# Redesigning a minibinder for a Clostridium repeat domain-containing protein

The target is a repeat domain-containing protein from Clostridium.

Target sequence: MYDLKNQIILDIKAGNVIEKYTNDKVILVGSHLEKDSPYVENVSIVINPHSGGATITTKIPYGGYYLELFLGDFNGDGKDEIMVRGEFGGTGGYAIAAIYDYKNGKLVEIFNPDMFSEKYKFTSKYLEGYKVLVDSVILKENYTFDISKRPKIYLDIVYDKNGQVKEFEEPTISAINGAYPIKLVFEKNYYLFIRQRVIGVSNADTIGYIESFANLLDNDIKVIEIGAYEFFEKENSATENFLYRGVSKDKEYY

Starting binder: MRIIVVTKKEEAVKELSEEDPRILKFKDGYVLLFFAKSDEEREKLMKKIAKVLPDDGEEVVIEI

Computed backbone of the complex, before any changes:
Amino acid sequence: MYDLKNQIILDIKAGNVIEKYTNDKVILVGSHLEKDSPYVENVSIVINPHSGGATITTKIPYGGYYLELFLGDFNGDGKDEIMVRGEFGGTGGYAIAAIYDYKNGKLVEIFNPDMFSEKYKFTSKYLEGYKVLVDSVILKENYTFDISKRPKIYLDIVYDKNGQVKEFEEPTISAINGAYPIKLVFEKNYYLFIRQRVIGVSNADTIGYIESFANLLDNDIKVIEIGAYEFFEKENSATENFLYRGVSKDKEYY
Amino acid sequence: MRIIVVTKKEEAVKELSEEDPRILKFKDGYVLLFFAKSDEEREKLMKKIAKVLPDDGEEVVIEI
């Protein structure tokens, strides 16, 4: 049951959400679980139609930090969809990223991190030679990350004294760590730049990134390009916290 | 830090390619993806981008 008494306004935007040129007010509201806590829950999207009709209130299942609205035409229909962005919190760095299409008096969720992960699955494993292999199941592409420059303490977790991969948990591809609306001035709709960590020996361990560039035309998320970039620290160097470069022999970039 | 540039201008893309971005070519334009290792490198890249692509309202430059 939605409790309106303890709401605070998190963000306000105006956009053509109901129809083209309607310029409706969209308000993101929520409540702090505790006094002085920055964590917000009980989040709702409130639409005040410019026409002066009844407000439309939609409760959403996402709570966290830094919650904000972005309004823009993602699906190419000429009106604005509503994007809620933020962070869940915690070591994994998971993003709140949900996009809603207004249809017939209701908001329909057309994108969220789970939808993306279900469509664009990856598998990953450690290989001998201090490498991590990541395969995109649906795109049938693969990416190899070189972890040989990781500190010895990390390598000893994964590899035995003979350089063989131990029985240890496989690396994983994070849920979305960021989803960023990108205006392509030569297109009619916003695209999404989506960032996912390649997670190694712990949730805080970023081996590298898979970065997807995608559009949401007709409410159907489609990745058009993927980049792969590795992240590592040099052993015995206090002044270099990370080195990042793109790595993929099976991927051409434009 | 990631810098993303969206432009239609092919000559600007050629000039900025010296900074070794990933370049996504579309039918009517380009998306360039730059990586900066430090705030200093980021500022140098942003200055070069601004010089090559003066603000005329037809470009998108985003820092992530």

Every structure and binding effect described here comes from computation, and none has been measured.

## 1. L24Y

If we swap in L24Y, does the binder hold onto the target any differently?

Result: Yes, it is predicted to lose much of its hold.

Leu24, on the binder's second strand, rests against the target's Phe213 and Glu225. With tyrosine there, the binder can no longer be placed reliably on the target. The longer, rigid side chain may not fit a space that suits leucine. The starting binder remains the working design.

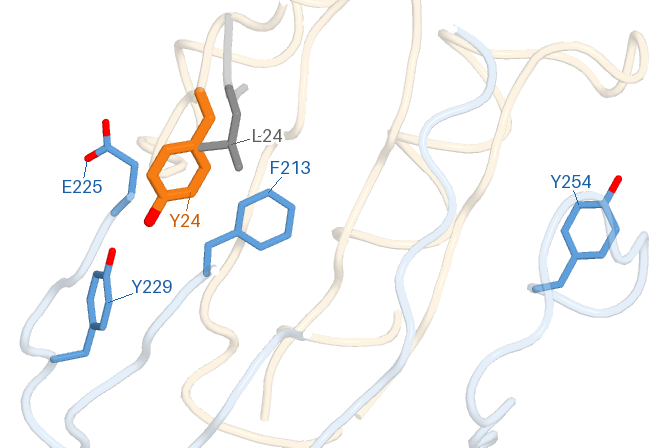
L24Y, with the old side chain in gray, the new one in orange, and the target's Phe213, Glu225, Tyr229 and Tyr254 in blue. Here and below, any dashes link polar atoms that lie close in one sampled model; the text goes by what most predictions agree on, which may be fewer bonds.

## 2. F26W

Is F26W a gain-of-affinity change?

Result: No, predicted affinity falls sharply.

Further along the second strand, the binder's Phe26 nestles among the target's Leu184, Phe186, Tyr191, Phe213 and Ile224, a largely hydrophobic cluster well suited to a phenyl ring. Tryptophan is also aromatic, but this variant has no dependable binding position. Its double ring is probably too large for the site, and Phe26 stays.

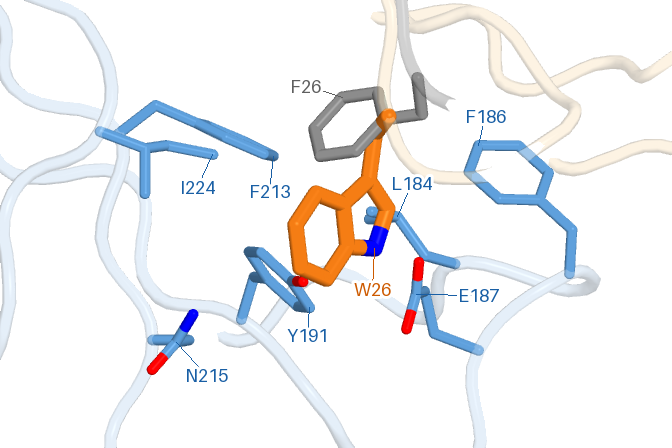
F26W laid onto the earlier design's pose, with target residues including Leu184, Phe186, Tyr191, Phe213 and Ile224.

## 3. K25W

What does K25W do to the interaction with the target?

Result: It greatly loosens the modelled interaction.

The binder's Lys25, also on the second strand, has no consistent contact with the target in the working design. Yet tryptophan here leaves the arrangement of the complex uncertain. The contacts don't explain the loss, though trading a flexible, charged side chain for a bulky ring could disturb the strand or its approach to the target. Lys25 is kept.

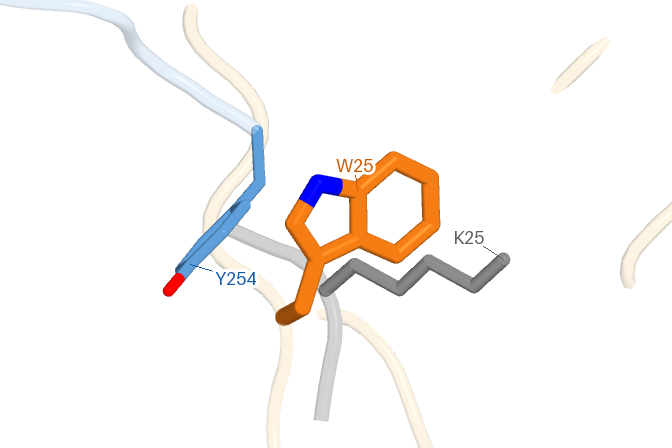
K25W laid onto the earlier design's pose, with the target's Tyr254.

## 4. I23L

How does I23L change binding?

Result: It leaves predicted binding about as it is.

Neither isoleucine nor leucine at this second-strand position steadily touches the target. Elsewhere, the binder's Arg2 picks up the target's Phe193, the binder's Leu33 loses it, and the binder's Phe35 reaches the target's Tyr229. These rearrangements bring no clear advantage, so the change is not carried forward.

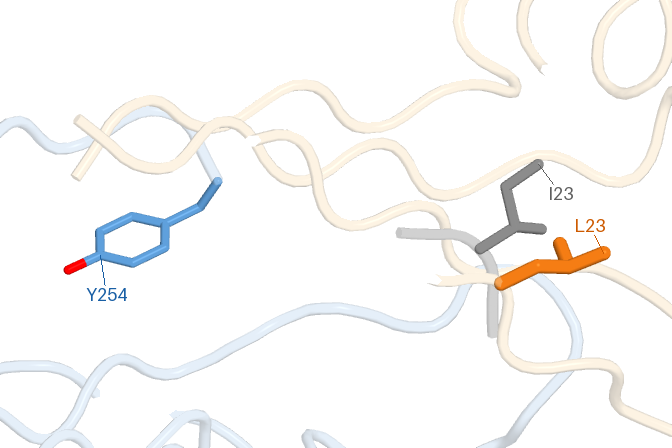
I23L, shown with the target's Tyr254.

## 5. F35I

Is the F35I variant better, worse or a tie?

Result: A predicted tie.

On the binder's third strand, Phe35 lies against the target's Phe242 and Tyr244, whereas isoleucine meets the target's Tyr229. Contact with the target's Phe193 again passes from the binder's Leu33 to its Arg2. A smaller hydrophobic side chain appears to serve about as well as the ring here, and the working design keeps Phe35.

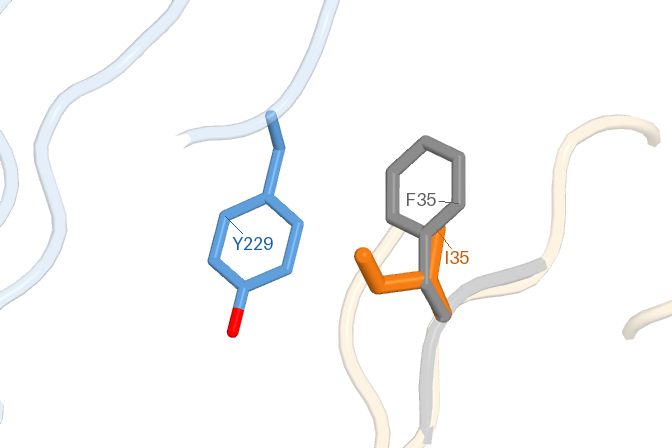
F35I and the target's Tyr229, with the old binder laid onto the new pose.

## 6. L24F

Is the L24F variant worse at binding than the working design?

Result: Yes, it is predicted to be far worse.

Replacing the binder's Leu24, which sits against the target's Phe213 and Glu225, once more yields no trustworthy complex. Phenylalanine lacks tyrosine's hydroxyl group, so that group alone cannot account for both losses. The likelier problem is the size and flat shape of the ring they share. Leu24 stays.

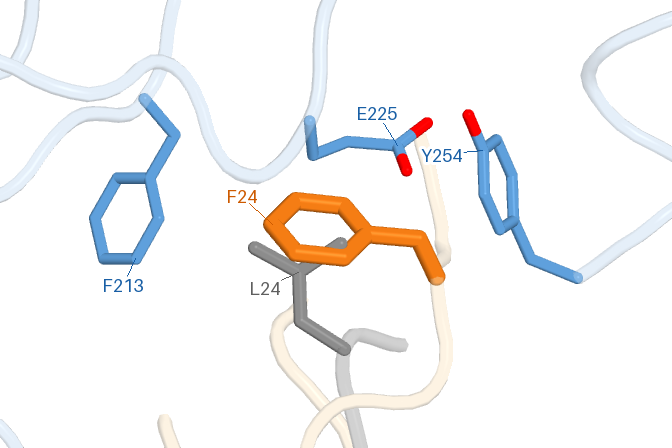
L24F, with the target's Phe213, Glu225 and Tyr254.

## 7. L33F

Does swapping in L33F alter the binder's hold on the target?

Result: Yes, it is predicted to hold on better.

Leu33, on the binder's third strand, touches the target's Phe193. Phenylalanine keeps that contact and also reaches the target's Phe213. The binder shifts, so that its Arg2 gains the target's Phe193, its Phe35 gains the target's Tyr229, and its Phe26 gives up the target's Phe213.

A ring spanning two aromatic residues plausibly covers this hydrophobic surface more fully than leucine does, although the shift may contribute too. L33F joins the working design.

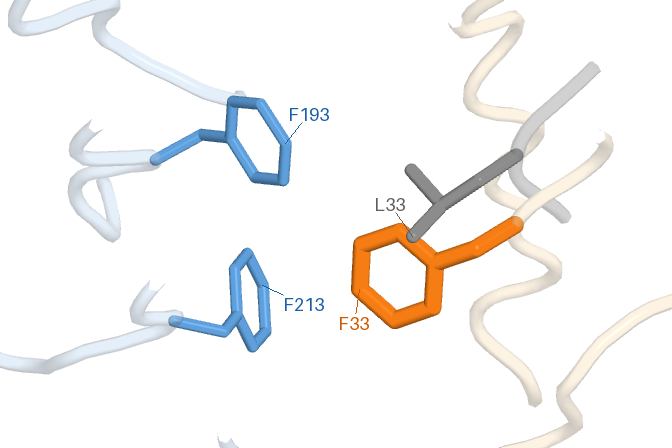
L33F, with the target's Phe193 and Phe213.

## 8. D28F

Does D28F raise affinity?

Result: No, computed affinity drops steeply.

Asp28 sits in a binder loop and only grazes the target's Phe186. Phenylalanine could in principle pair with that ring, but the variant settles into no convincing position on the target. Aspartate often suits turns and exposed loops, so the loop itself may suffer from the replacement. The change is dropped.

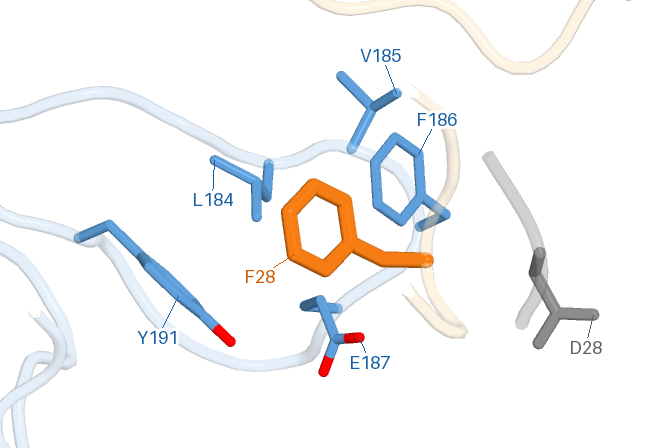
D28F laid onto the earlier design's pose, with the target's Leu184, Val185, Phe186, Glu187 and Tyr191.

## 9. I4R

What happens to the interaction with I4R?

Result: It is predicted to become much looser.

Ile4, on the binder's first strand, presses against the target's Ile182 and Phe193. With arginine, no reliable complex emerges. Burying a charge among nonpolar side chains is costly, and that, together with arginine's length, is a likely cause. Ile4 is retained.

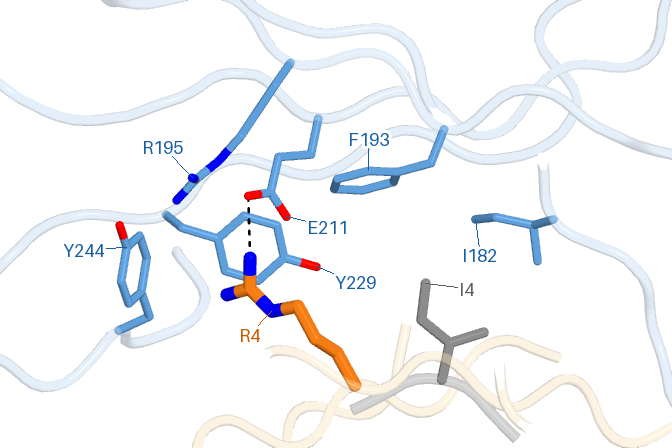
I4R, with target residues including Ile182, Phe193, Arg195 and Glu211.

## 10. V60Y

Briefly, how does V60Y affect binding?

Result: Modelled binding stays much the same.

Val60, on the binder's fourth strand, leans on the target's Lys183. Tyrosine preserves that contact, adds the target's Ile182 and forms a hydrogen bond to the backbone of the target's Pro181. There seems to be room for a large side chain, but the contacts don't reveal why these additions bring no benefit. Val60 remains.

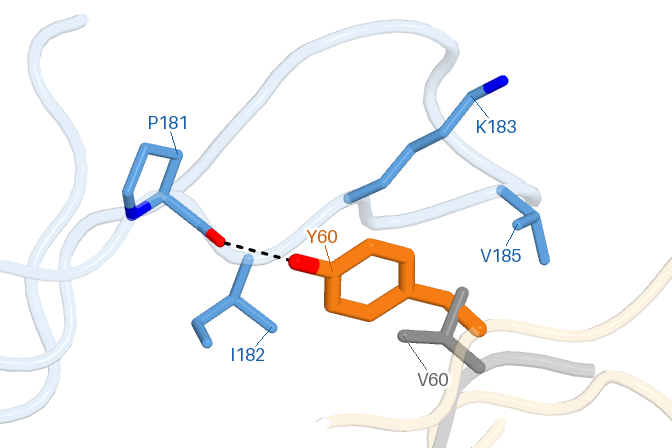
V60Y, with the target's Pro181, Ile182, Lys183 and Val185.

## 11. K37G

Which tag fits the K37G variant: better, worse or tie?

Result: Tie, according to the prediction.

In the working design, the binder's loop residue Lys37 rests on the target's Phe232. Glycine has no side chain and merely brushes the target's Phe242 and Tyr244. The lysine side chain therefore appears to contribute little, but removing it gains nothing, so it stays.

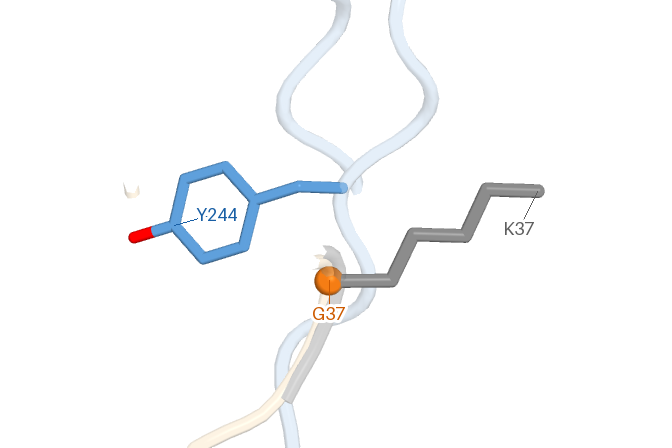
K37G and the target's Tyr244, with the old binder laid onto the new pose.

## 12. I64M

Does the I64M variant bind less well than the working design?

Result: Yes, its predicted binding is worse.

Ile64 ends the binder's fourth strand and sits against the target's Tyr180 and Phe193. Methionine touches the same residues, so the contacts alone don't explain the difference. Branched isoleucine may support the strand and fit these rings better than flexible methionine does. Ile64 is kept.

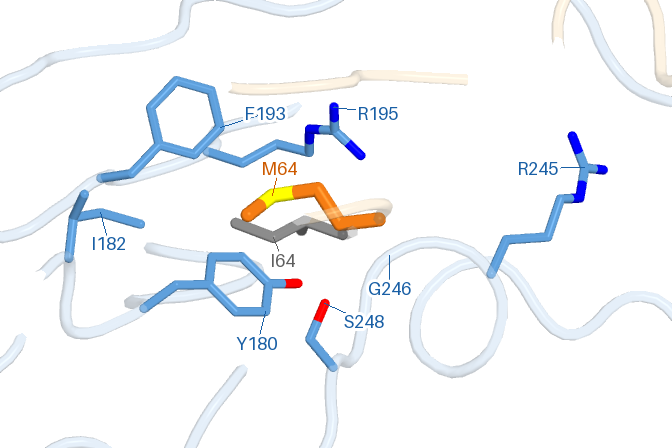
I64M, with target residues including Tyr180, Ile182, Phe193 and Arg195.

## 13. D28I

With D28I swapped in, does the binder grip the target any differently?

Result: Yes, its grip is expected to weaken.

Isoleucine in this binder loop makes fuller contact with the target's Phe186, which Asp28 only skims. The variant still loses ground, though less than D28F does. Both hydrophobic replacements are harmful, suggesting that aspartate's polarity or its effect on loop shape matters more than contact with that ring. Asp28 stays.

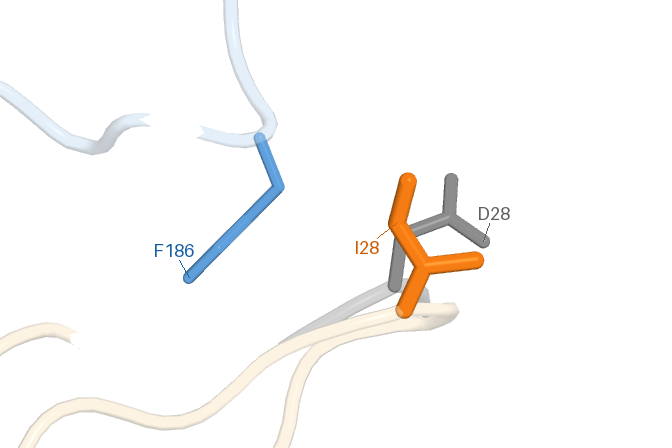
D28I and the target's Phe186, with the old binder laid onto the new pose.

## 14. I62Q

Is I62Q a gain-of-affinity change?

Result: Yes, predicted affinity improves.

Ile62, on the binder's fourth strand, contacts the target's Ile182. Glutamine maintains that packing and adds a hydrogen bond to the backbone of the target's Pro181, while the binder shifts position. Its short carbon chain and amide tip seem to suit a spot where a nonpolar side chain adjoins accessible backbone.

V60Y also bonds to that residue's backbone and only ties, so the geometry of the bond or the accompanying shift may matter. I62Q joins L33F in the working design.

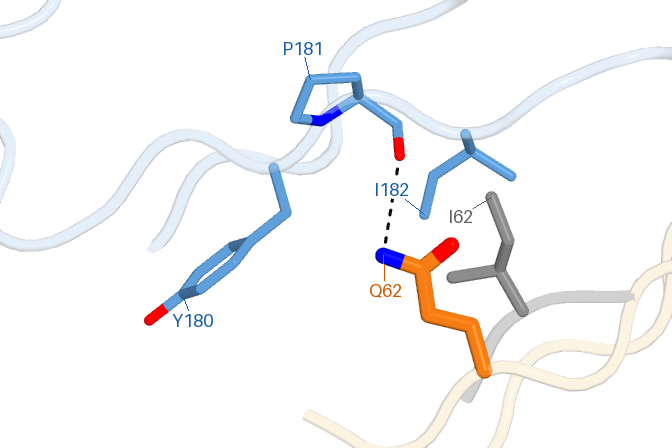
I62Q, with the target's Tyr180, Pro181 and Ile182.

## 15. T7Y

What effect does T7Y have on the interaction?

Result: It loosens the computed interaction severely.

Thr7, on the binder's first strand, makes only glancing contact with the target's Phe186. With tyrosine, the binder adopts a different pose, and the new ring just brushes the target's Leu184. Such faint contacts don't account for so large a loss. The larger side chain may be incompatible with the earlier arrangement, and the change is left out.

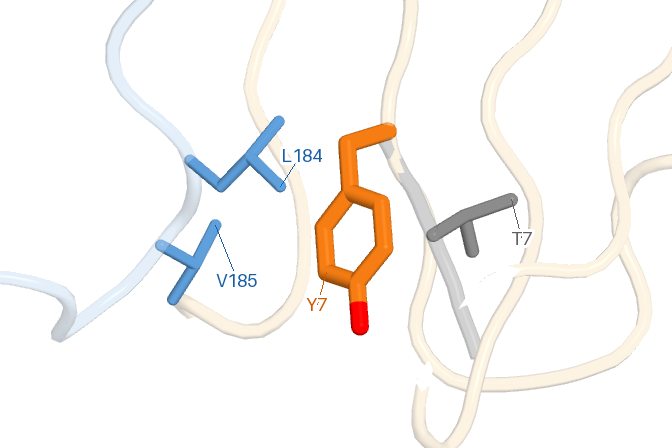
T7Y and the target's Leu184 and Val185, with the old binder laid onto the new pose.

## 16. V6S

In short, what does V6S do to binding?

Result: Predicted binding is essentially unchanged.

Val6, on the binder's first strand, lies against the target's Leu184 and Phe186. Serine keeps both contacts and adds a hydrogen bond to the backbone of the target's Val185. The binder's Val60 now touches that valine too, and its Gln62 gains a hydrogen bond to the backbone of the target's Lys183.

Against this, the binder's Phe26 and Val31 lose the target's Ile224 and Phe213, respectively, and the binder's Arg2 comes close to another positive charge, the target's Arg195. The gains and losses may cancel. Val6 is retained.

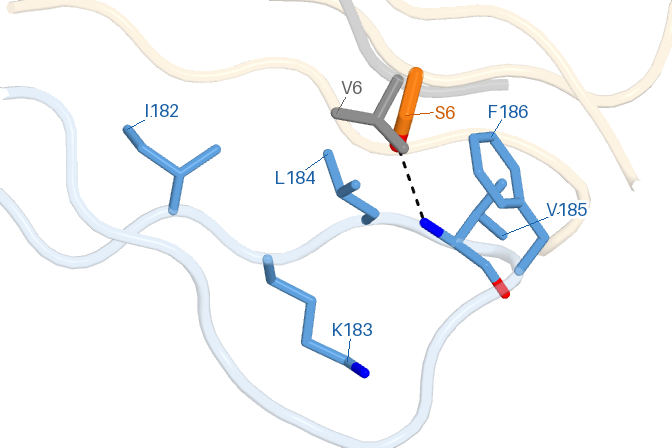
V6S, with the target's Ile182, Lys183, Leu184, Val185 and Phe186.

## The final design

The best design overall carries L33F and I62Q. It is predicted to bind far better than the starting binder, and its interface is modelled with confidence.

Final sequence: MRIIVVTKKEEAVKELSEEDPRILKFKDGYVLFFFAKSDEEREKLMKKIAKVLPDDGEEVVQEI

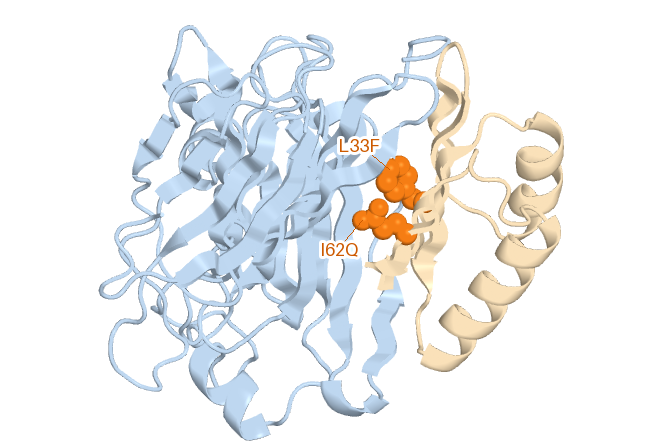
The whole final complex, with the target in pale blue, the binder in pale orange and the side chains changed by L33F and I62Q as orange spheres.

## What this target wants from a binder

The predictions favor closely fitted hydrophobic side chains over the target surface formed by Tyr180, Ile182, Leu184, Phe186, Tyr191, Phe193 and Phe213. On the binder, that means branched aliphatic residues at Ile4, Leu24 and Ile64, and phenyl rings at Phe26 and Phe33. At position 62 they favor glutamine, which can both pack against the target's Ile182 and bond to the neighboring backbone.

Charge pairs accompany this core in the final model, linking the binder's Arg2 to the target's Glu211 and Glu240, and the binder's Arg22 to the target's Glu225. No variant changes either arginine, so their importance is untested. Binder positions 6, 23, 35, 37 and 60 each tolerate the one replacement tried, without a predicted gain.

The predictions argue against aromatic rings at binder position 24, tryptophan at 25 or 26, arginine at 4, tyrosine at 7, methionine at 64 and hydrophobic replacements for Asp28. Among the aromatic rings introduced, only Phe33, which spans the target's Phe193 and Phe213, improves predicted binding.